The target is a DUF35 domain-containing protein from Pseudomonadota.

Target sequence: MSNDQAPKDYRESLIHLEYQYTAGSATTTFLNQVKEGRLVGQACPKCQAVYVPPRGSCPRDGIATTIEVPLTDKGCIESFTVVHIPIPGNPIVPPYVCAMVRLDKANISFLHLIQGVEIDNIRIGMRIQAVWKPKEEWTHSLENIKWFAPIDEPDIDVSTLRFQAS

Starting nanobody, numbered sequentially along the chain: QVQLQESGGGLVQAGGSLRLSCAASGSISSKYNITWYRQAPGKQREWVATMTSRGKLDYASSVEGRFTLSRDNAKNTVYLQMNSLKPEDTAVYYCNLWSYEPNYWGQGTQVTVSS

Predicted complex (target, then binder):
């Protein structure tokens, strides 16, 4: 199935097509790196904000995010929720934790699973690192990361995290 | 540590050309992204152009086709060639080197384009 080639409503043609193509290329580039075990964000050349996963454009400035920024797989829990009801396609038995993960040097967060800590001990600002699937299972998907798990580093104050790159 | 000094600004008539230089006191090797910004009085700082660490050139739409980035690594210098200058290009131009954590700025060079 070629979802990337499905026709869009032409009433939004020129501007929408430009954004669609930019996002598609950025997503493909990112997932190619994820298949190789690398997390590579994209930064805006104007404001230097770092986006992961990238969407090909800077939502603040409306221009392409053309700068590649290699990131580590460490970050923090920016926010989280406890899931009590099974989600289709997720083999993890409730209760479990989903979190907005903020990777180091990134200016946005993304959703992923948290494991390796009791639910009552999860904290906003907790330092975490990706736990990857075995290399032979890697595909073009963030699901190559099974979950994020705590690491032995002090919690950070998430109110100090800034959107802007310095 | 890197220090940056811009030069090459001045007064020029519309349609003219200037070449700005950004000289670095240390290596500007391929690890840095090199960006020019400009700021006119009372306005927000405006992005002009970027040479990425991989050598890709990105230009603001207002200058594309008129401005050209280049560098001379032996001299640790980045150049901004500005052609077909317009009065709206009048600003202080700043050079910036960054690789996320090191983020170095020059003091700026004035460009004034008379009509």
């Amino acid at each position: 199935m070629s979802n990337d080639q499905a026709p869009k409503d032409y009433r939004e043609s020129l501007i929408h097509l430009e954004y669609q193509y930019t996002a598609g290329s950025a997503t493909t580039t990112f997932l190619n790196q994820v298949k190789e075990g690398r997390l590579v964000g994209q930064a805006c050349p104007k404001c230097q904000a770092v986006y992961v996963p990238p969407r090909g454009s800077c939502p603040r400035d409306g221009i392409a995010t053309t700068i590649e920024v290699p990131l580590t797989d460490k970050g923090c829990i920016e926010s989280f929720t406890v899931v009590h009801i099974p989600i289709p396609g997720n083999p993890i038995v409730p209760p479990y934790v989903c979190a907005m993960v903020r990777l180091d040097k990134a200016n946005i967060s993304f959703l992923h699973l948290i494991q390796g800590v009791e639910i009552d001990n999860i904290r906003i600002g907790m330092r975490i690192q990706a736990v990857w699937k075995p290399k032979e299972e890697w595909t073009h998907s963030l699901e190559n990361i099974k979950w994020f798990a705590p690491i032995d580093e002090p919690d950070i104050d998430v109110s100090t995290l800034r959107f802007q790159a310095s | 540590q890197v220090q940056l000094q811009e030069s090459g600004g001045g007064l020029v008539q519309a349609g003219g050309s200037l070449r700005l230089s950004c000289a670095a006191s240390g290596s500007i090797s391929s690890k840095y992204n090199i960006t020019w910004y400009r700021q006119a009085p009372g306005k927000q700082r405006e992005w002009v152009a970027t040479m990425t660490s991989r050598g890709k050139l990105d230009y603001a739409s207002s200058v594309e086709g008129r401005f050209t980035l280049s560098r001379d690594n032996a001299k640790n210098t980045v150049y901004l060639q500005m052609n077909s200058l317009k009065p709206e290009d009048t600003a202080v131009y700043y050079c910036n080197l960054w690789s996320y954590e090191p983020n170095y700025w020059g003091q700026g060079t004035q460009v004034t384009v008379s009509s």

All structures and shifts in binding described here come from prediction, not measurement.

## Step 1: N96L

Problem: What does N96L, in the binder's CDR3, do?

Solution: It is predicted to diminish binding. N96 hydrogen-bonds to the target's Q48, which leucine's side chain cannot do. The variant has no reliable pose, so the missing bond is only a likely cause. N96 stays.

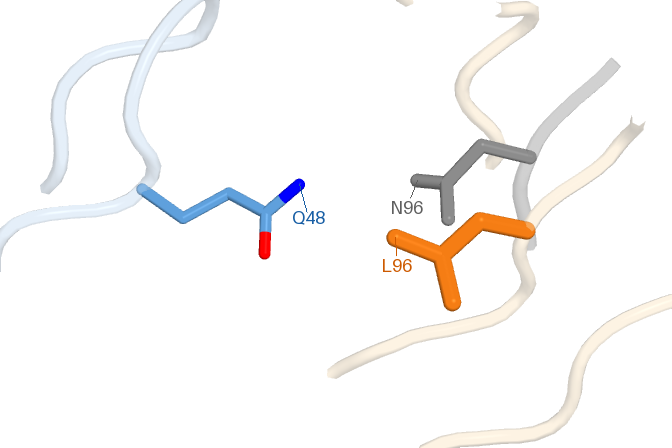
N96L beside the target's Q48, with the old side chain gray, the new one orange and target residues blue. Here and below, any dashes link polar atoms that lie close in one sampled model; only those that persist from model to model count as bonds in the text.

## Step 2: K31D

Problem: Does reversing a CDR1 charge with K31D matter?

Solution: The prediction is about level. Neither residue touches the target steadily. Elsewhere, binder T50 gains a hydrogen bond to the backbone of target P45, and binder E101 a salt bridge to target K105, without evident benefit. K31 stays.

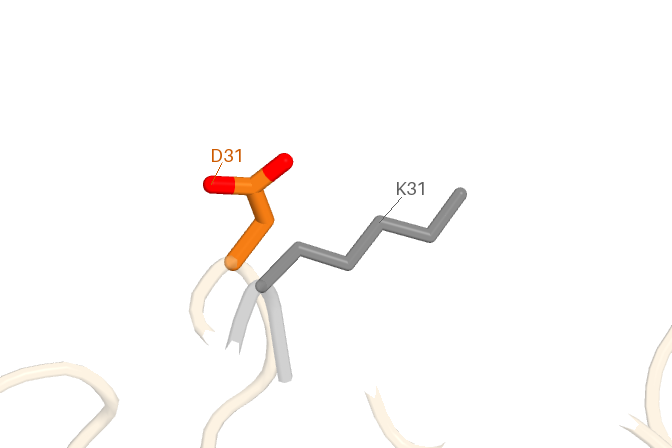
K31D, with no target residue near enough to draw.

## Step 3: N103W

Problem: How does N103W fare in CDR3?

Solution: The modelled interface deteriorates. N103 hydrogen-bonds to target Q48, whereas the tryptophan variant cannot be placed with confidence. The large ring may crowd this polar spot, and the change is dropped.

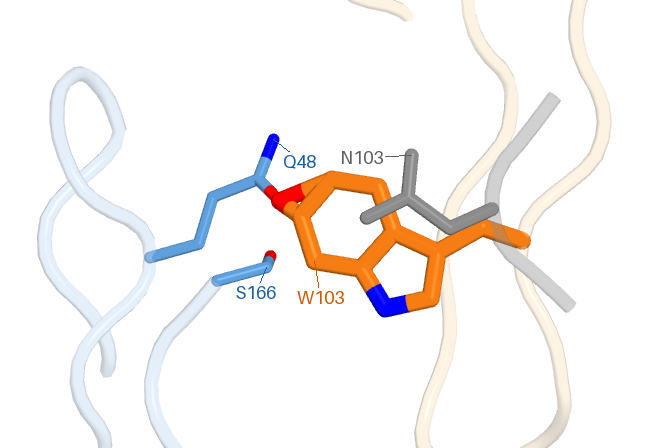
N103W near target Q48 and S166.

## Step 4: N33I, T35M and K56F

Problem: What follows from N33I and T35M in CDR1, together with K56F in CDR2?

Solution: The trio scores below the best design so far. Originally N33 rests against target I67, while T35 and K56 only graze target P45 and T66. These more hydrophobic replacements leave the pose uncertain, and none can be blamed individually. All are dropped.

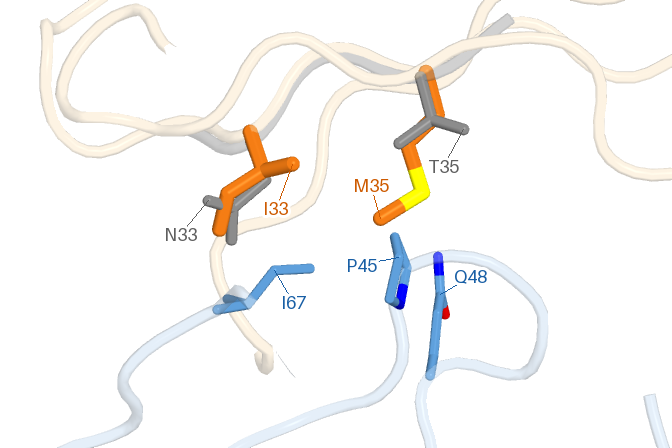
T35M and N33I with target P45, Q48 and I67.

## Step 5: N103T

Problem: What happens with N103T in CDR3?

Solution: The modelled interaction is about as strong as before. Threonine loses the hydrogen bond to target Q48, while binder T50 bonds to the backbone of target P45 and binder D58 packs against that proline. The lost bond seems dispensable or compensated, suggesting that bulk was tryptophan's difficulty. N103 stays.

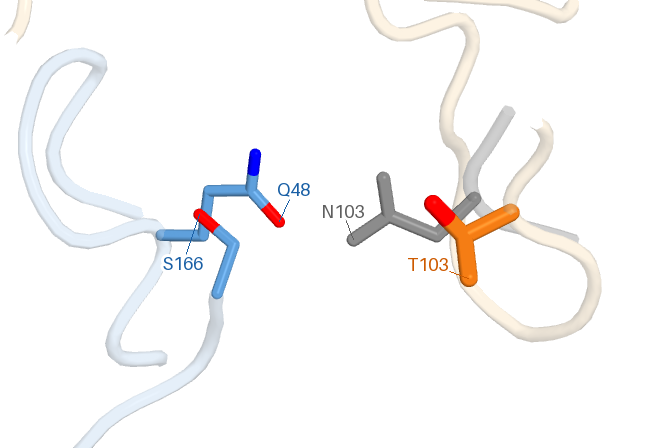
N103T near target Q48 and S166.

## Step 6: D58V

Problem: What is the effect of D58V in CDR2?

Solution: It is predicted to boost binding greatly. Aspartate touches and hydrogen-bonds to target T66; valine instead packs against target P45. Binder W47 gives up its packing on that proline, and binder T50 bonds to its backbone. That bond also appeared in neutral steps, so the likelier benefit is a nonpolar group replacing a charge beside the proline ring. D58V is carried forward.

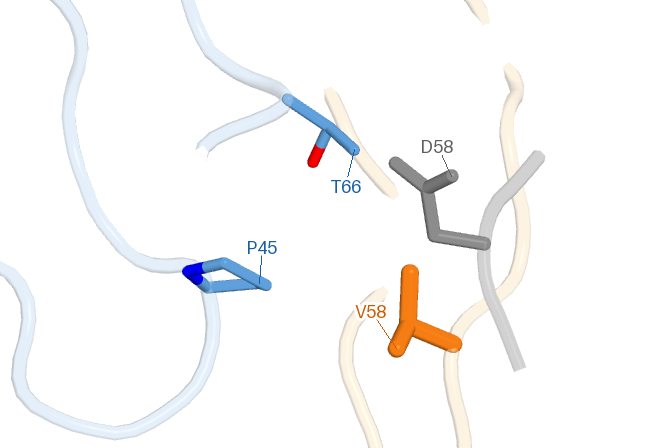
D58V with target P45 and T66.

## Step 7: T52L

Problem: How does the design respond to T52L in CDR2?

Solution: It comes out far behind in the prediction. T52 lies against target I67, and with leucine no dependable pose emerges. A nonpolar neighbor might seem to suit leucine, but the space may fit only something shorter. T52 stays.

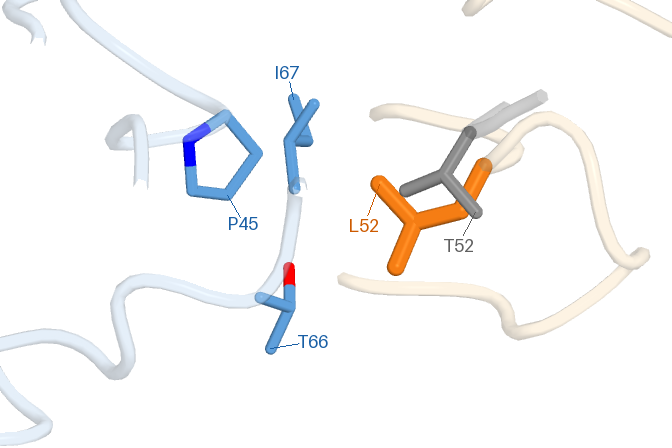
T52L with target P45, T66 and I67.

## Step 8: W98S

Problem: Where does W98S, in CDR3, leave the design?

Solution: The modelled interaction gets much weaker. W98 spreads across target A43, Q48 and I67. Serine is probably too small to cover that surface, though its uncertain pose reveals no new contacts. W98 stays.

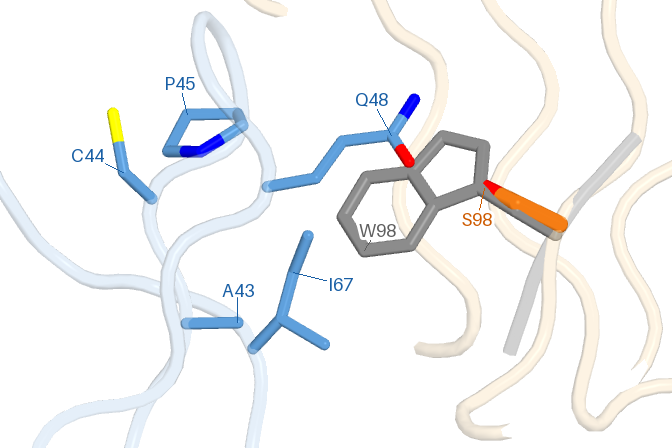
W98S laid onto the earlier design's pose, with target A43, C44, P45, Q48 and I67.

## Step 9: Y100V

Problem: What comes of Y100V in CDR3?

Solution: The modelled interface improves. Tyrosine packs against target K105; valine keeps that contact and adds target V69, while binder E101 also settles against K105. A compact hydrophobic side chain seems to fit better between the target's valine and lysine. Y100V is carried forward.

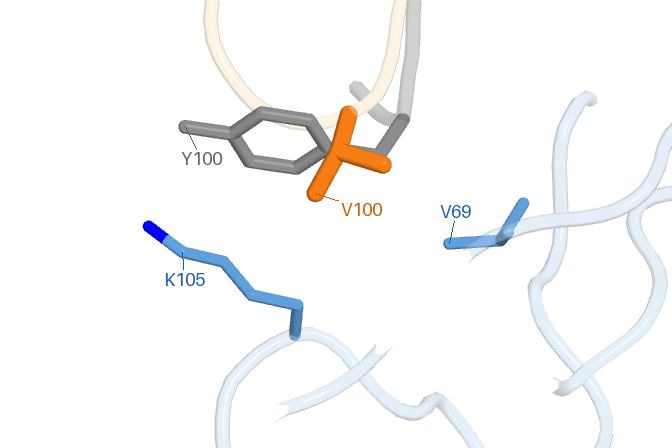
Y100V with target V69 and K105.

## Step 10: N96R

Problem: What does N96R do in CDR3?

Solution: It scores far below the best design so far. N96 hydrogen-bonds to target Q48, and the arginine variant has no trustworthy pose. Arginine can donate hydrogen bonds but is long and charged. Taken with leucine's result, this suggests a need for a small polar residue, and N96 stays.

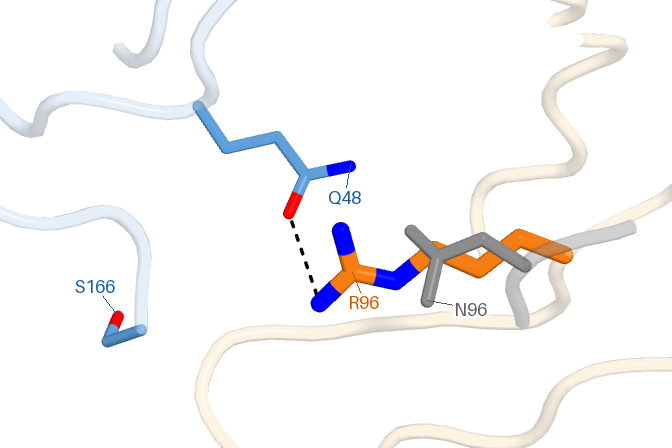
N96R near target Q48 and S166.

## Step 11: S99N, P102R and N103K

Problem: How do S99N, P102R and N103K fare together in CDR3?

Solution: They come out ahead in the prediction. Binder positions 99 and 102 make no steady target contact before or after. K103 keeps the hydrogen bond to target Q48 and also reaches target S166, packing against it and bonding to its backbone, while binder E101 leaves target K105. Lysine's reach may help, but its contribution is not isolated. All three are carried forward.

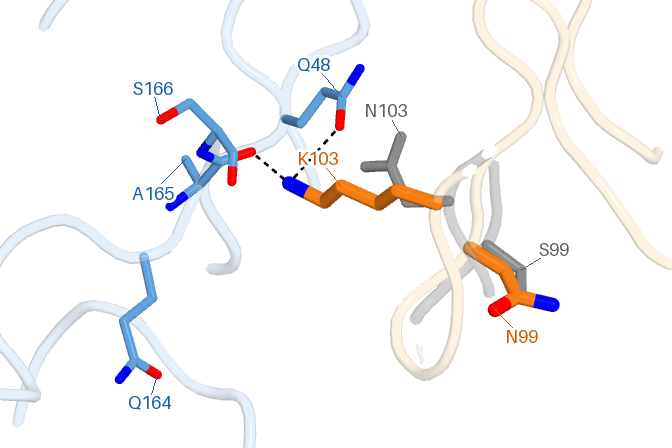
N103K and S99N with target Q48, Q164, A165 and S166.

## Step 12: Y32D

Problem: Does Y32D in CDR1 make a difference?

Solution: The change is predicted to diminish binding. Neither residue touches the target consistently, so the contacts do not explain this. Y32 stays.

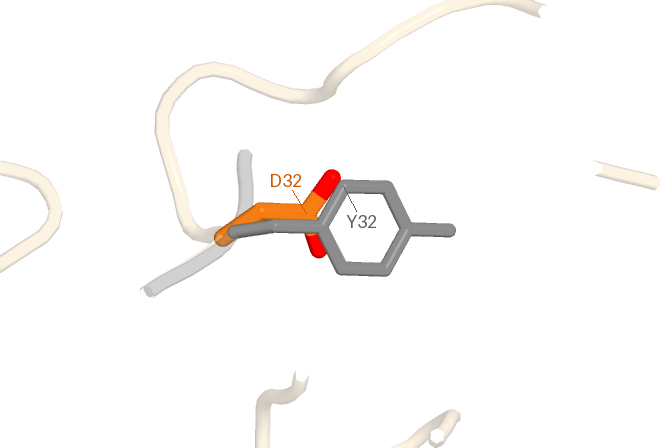
Y32D, with no target residue close enough to show.

## Step 13: R54T

Problem: What follows from R54T in CDR2?

Solution: Predicted binding is essentially unchanged. R54 forms a salt bridge with target E68 in the starting design but by now only brushes it. Threonine makes no steady contact, so little appears to be lost. R54 stays.

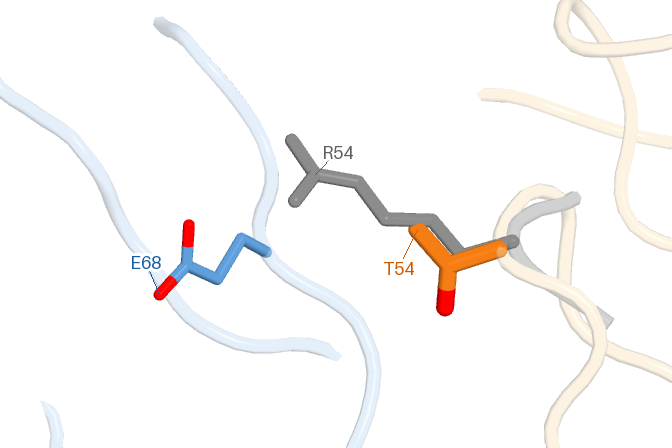
R54T near target E68.

## Step 14: T35R

Problem: What is the effect of T35R in CDR1?

Solution: The modelled interface deteriorates sharply. T35 lightly touches target P45 and Q48; arginine packs against Q48 and hydrogen-bonds to the backbone of target K46. However, binder Y37 loses its bond to Q48, binder W47 its bond to the P45 backbone, and binder K56 its packing on target T66. The long side chain apparently disrupts its neighbors' contacts. T35 stays.

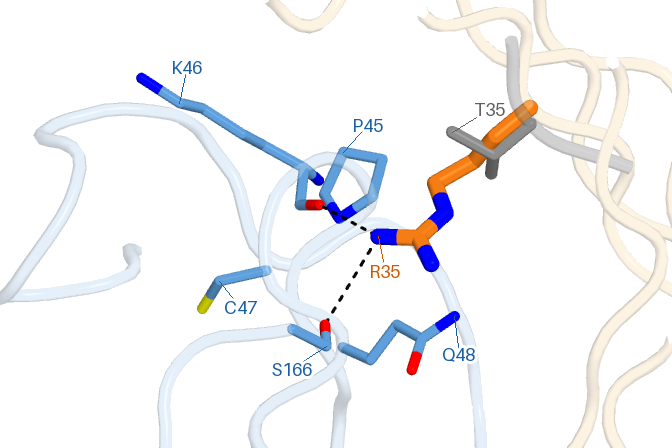
T35R with target P45, K46, C47, Q48 and S166.

## Step 15: T50I

Problem: How does T50I fare in CDR2?

Solution: The modelled interaction becomes far weaker. Isoleucine still packs against target P45 and adds target I67, but lacks the hydroxyl that bonds to the P45 backbone. Binder Y37 shifts its backbone bond from target K46 to P45, and binder W47 loses both its P45 backbone bond and its packing on target I63. Extra nonpolar contact seems a poor exchange for this network. T50 stays.

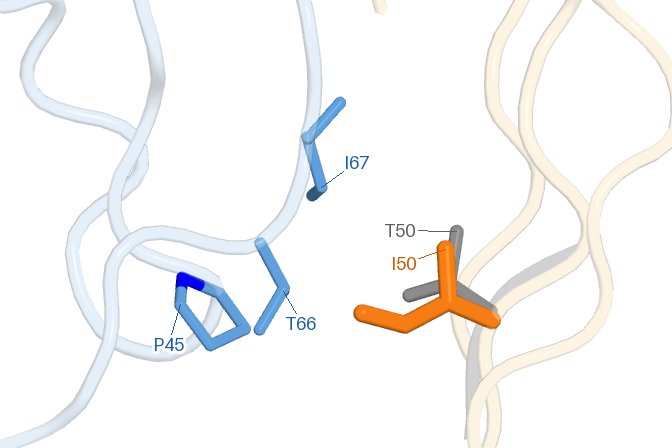
T50I with target P45, T66 and I67, the old binder laid onto the new pose.

## Step 16: W98H

Problem: What happens with W98H in CDR3?

Solution: The variant falls far behind in the prediction, with no convincing pose. Histidine is aromatic, but smaller and more polar than the tryptophan covering target A43, Q48 and I67. Like serine, it probably offers too little nonpolar surface. W98 stays.

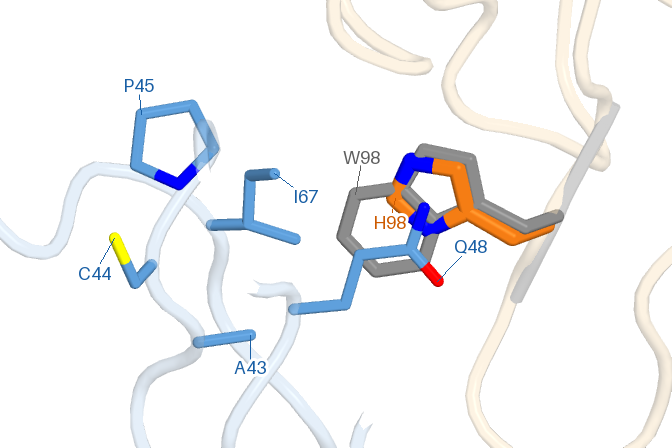
W98H laid onto the earlier design's pose, with target A43, C44, P45, Q48 and I67.

## Step 17: R54S, K56E and K103N

Problem: What comes of R54S and K56E in CDR2, combined with K103N in CDR3?

Solution: The set scores about level with the best design so far. S54 loses the faint contact with target E68, while E56 keeps the packing on target T66 and adds a hydrogen bond to it. N103 still bonds to target Q48 but no longer reaches target S166. These effects may cancel, or each may be small. None of the changes is kept.

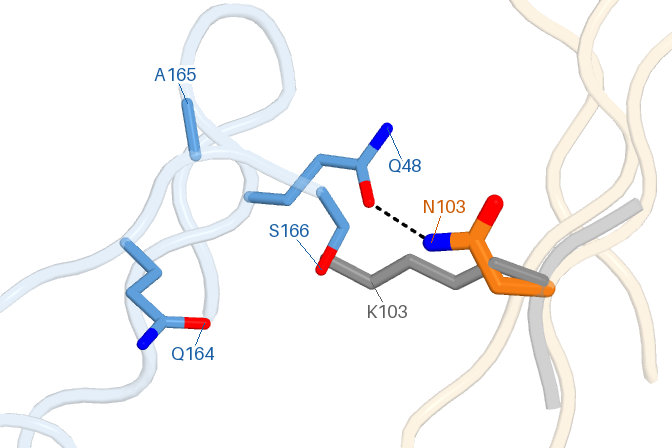
K103N with target Q48, Q164, A165 and S166.

## The resulting design

The best design overall carries D58V, S99N, Y100V, P102R and N103K. It has a confidently modelled interface and is predicted to bind far better than the starting nanobody.

Final sequence: QVQLQESGGGLVQAGGSLRLSCAASGSISSKYNITWYRQAPGKQREWVATMTSRGKLVYASSVEGRFTLSRDNAKNTVYLQMNSLKPEDTAVYYCNLWNVERKYWGQGTQVTVSS

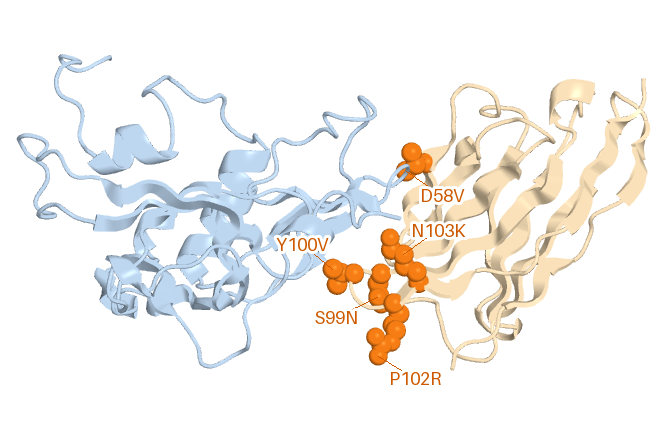
The whole final complex, with the target pale blue, the binder pale orange and side chains that differ from the start as orange spheres.

## What this target wants

The predictions favor a binder that combines close packing with hydrogen bonds around target P45, K46, Q48 and I67. Binder W98 supplies a broad aromatic surface, and N96 a small polar partner for Q48. T50 and the framework residues Y37 and W47 bond to the backbone of target P45 and K46, while binder N33 and T52 rest against I67.

Compact hydrophobic side chains are favored at binder position 58, against target P45, and at 100, against target V69 and K105. Binder position 103 accommodates lysine, asparagine or threonine, but tryptophan fares worse. Binder positions 31 and 54 appear tolerant.

The predictions argue against shrinking binder W98, placing leucine or arginine at 96, replacing Y32 with aspartate, or putting larger side chains in place of T35, T50 and T52. An added contact can count for little if it disturbs the surrounding hydrogen bonds.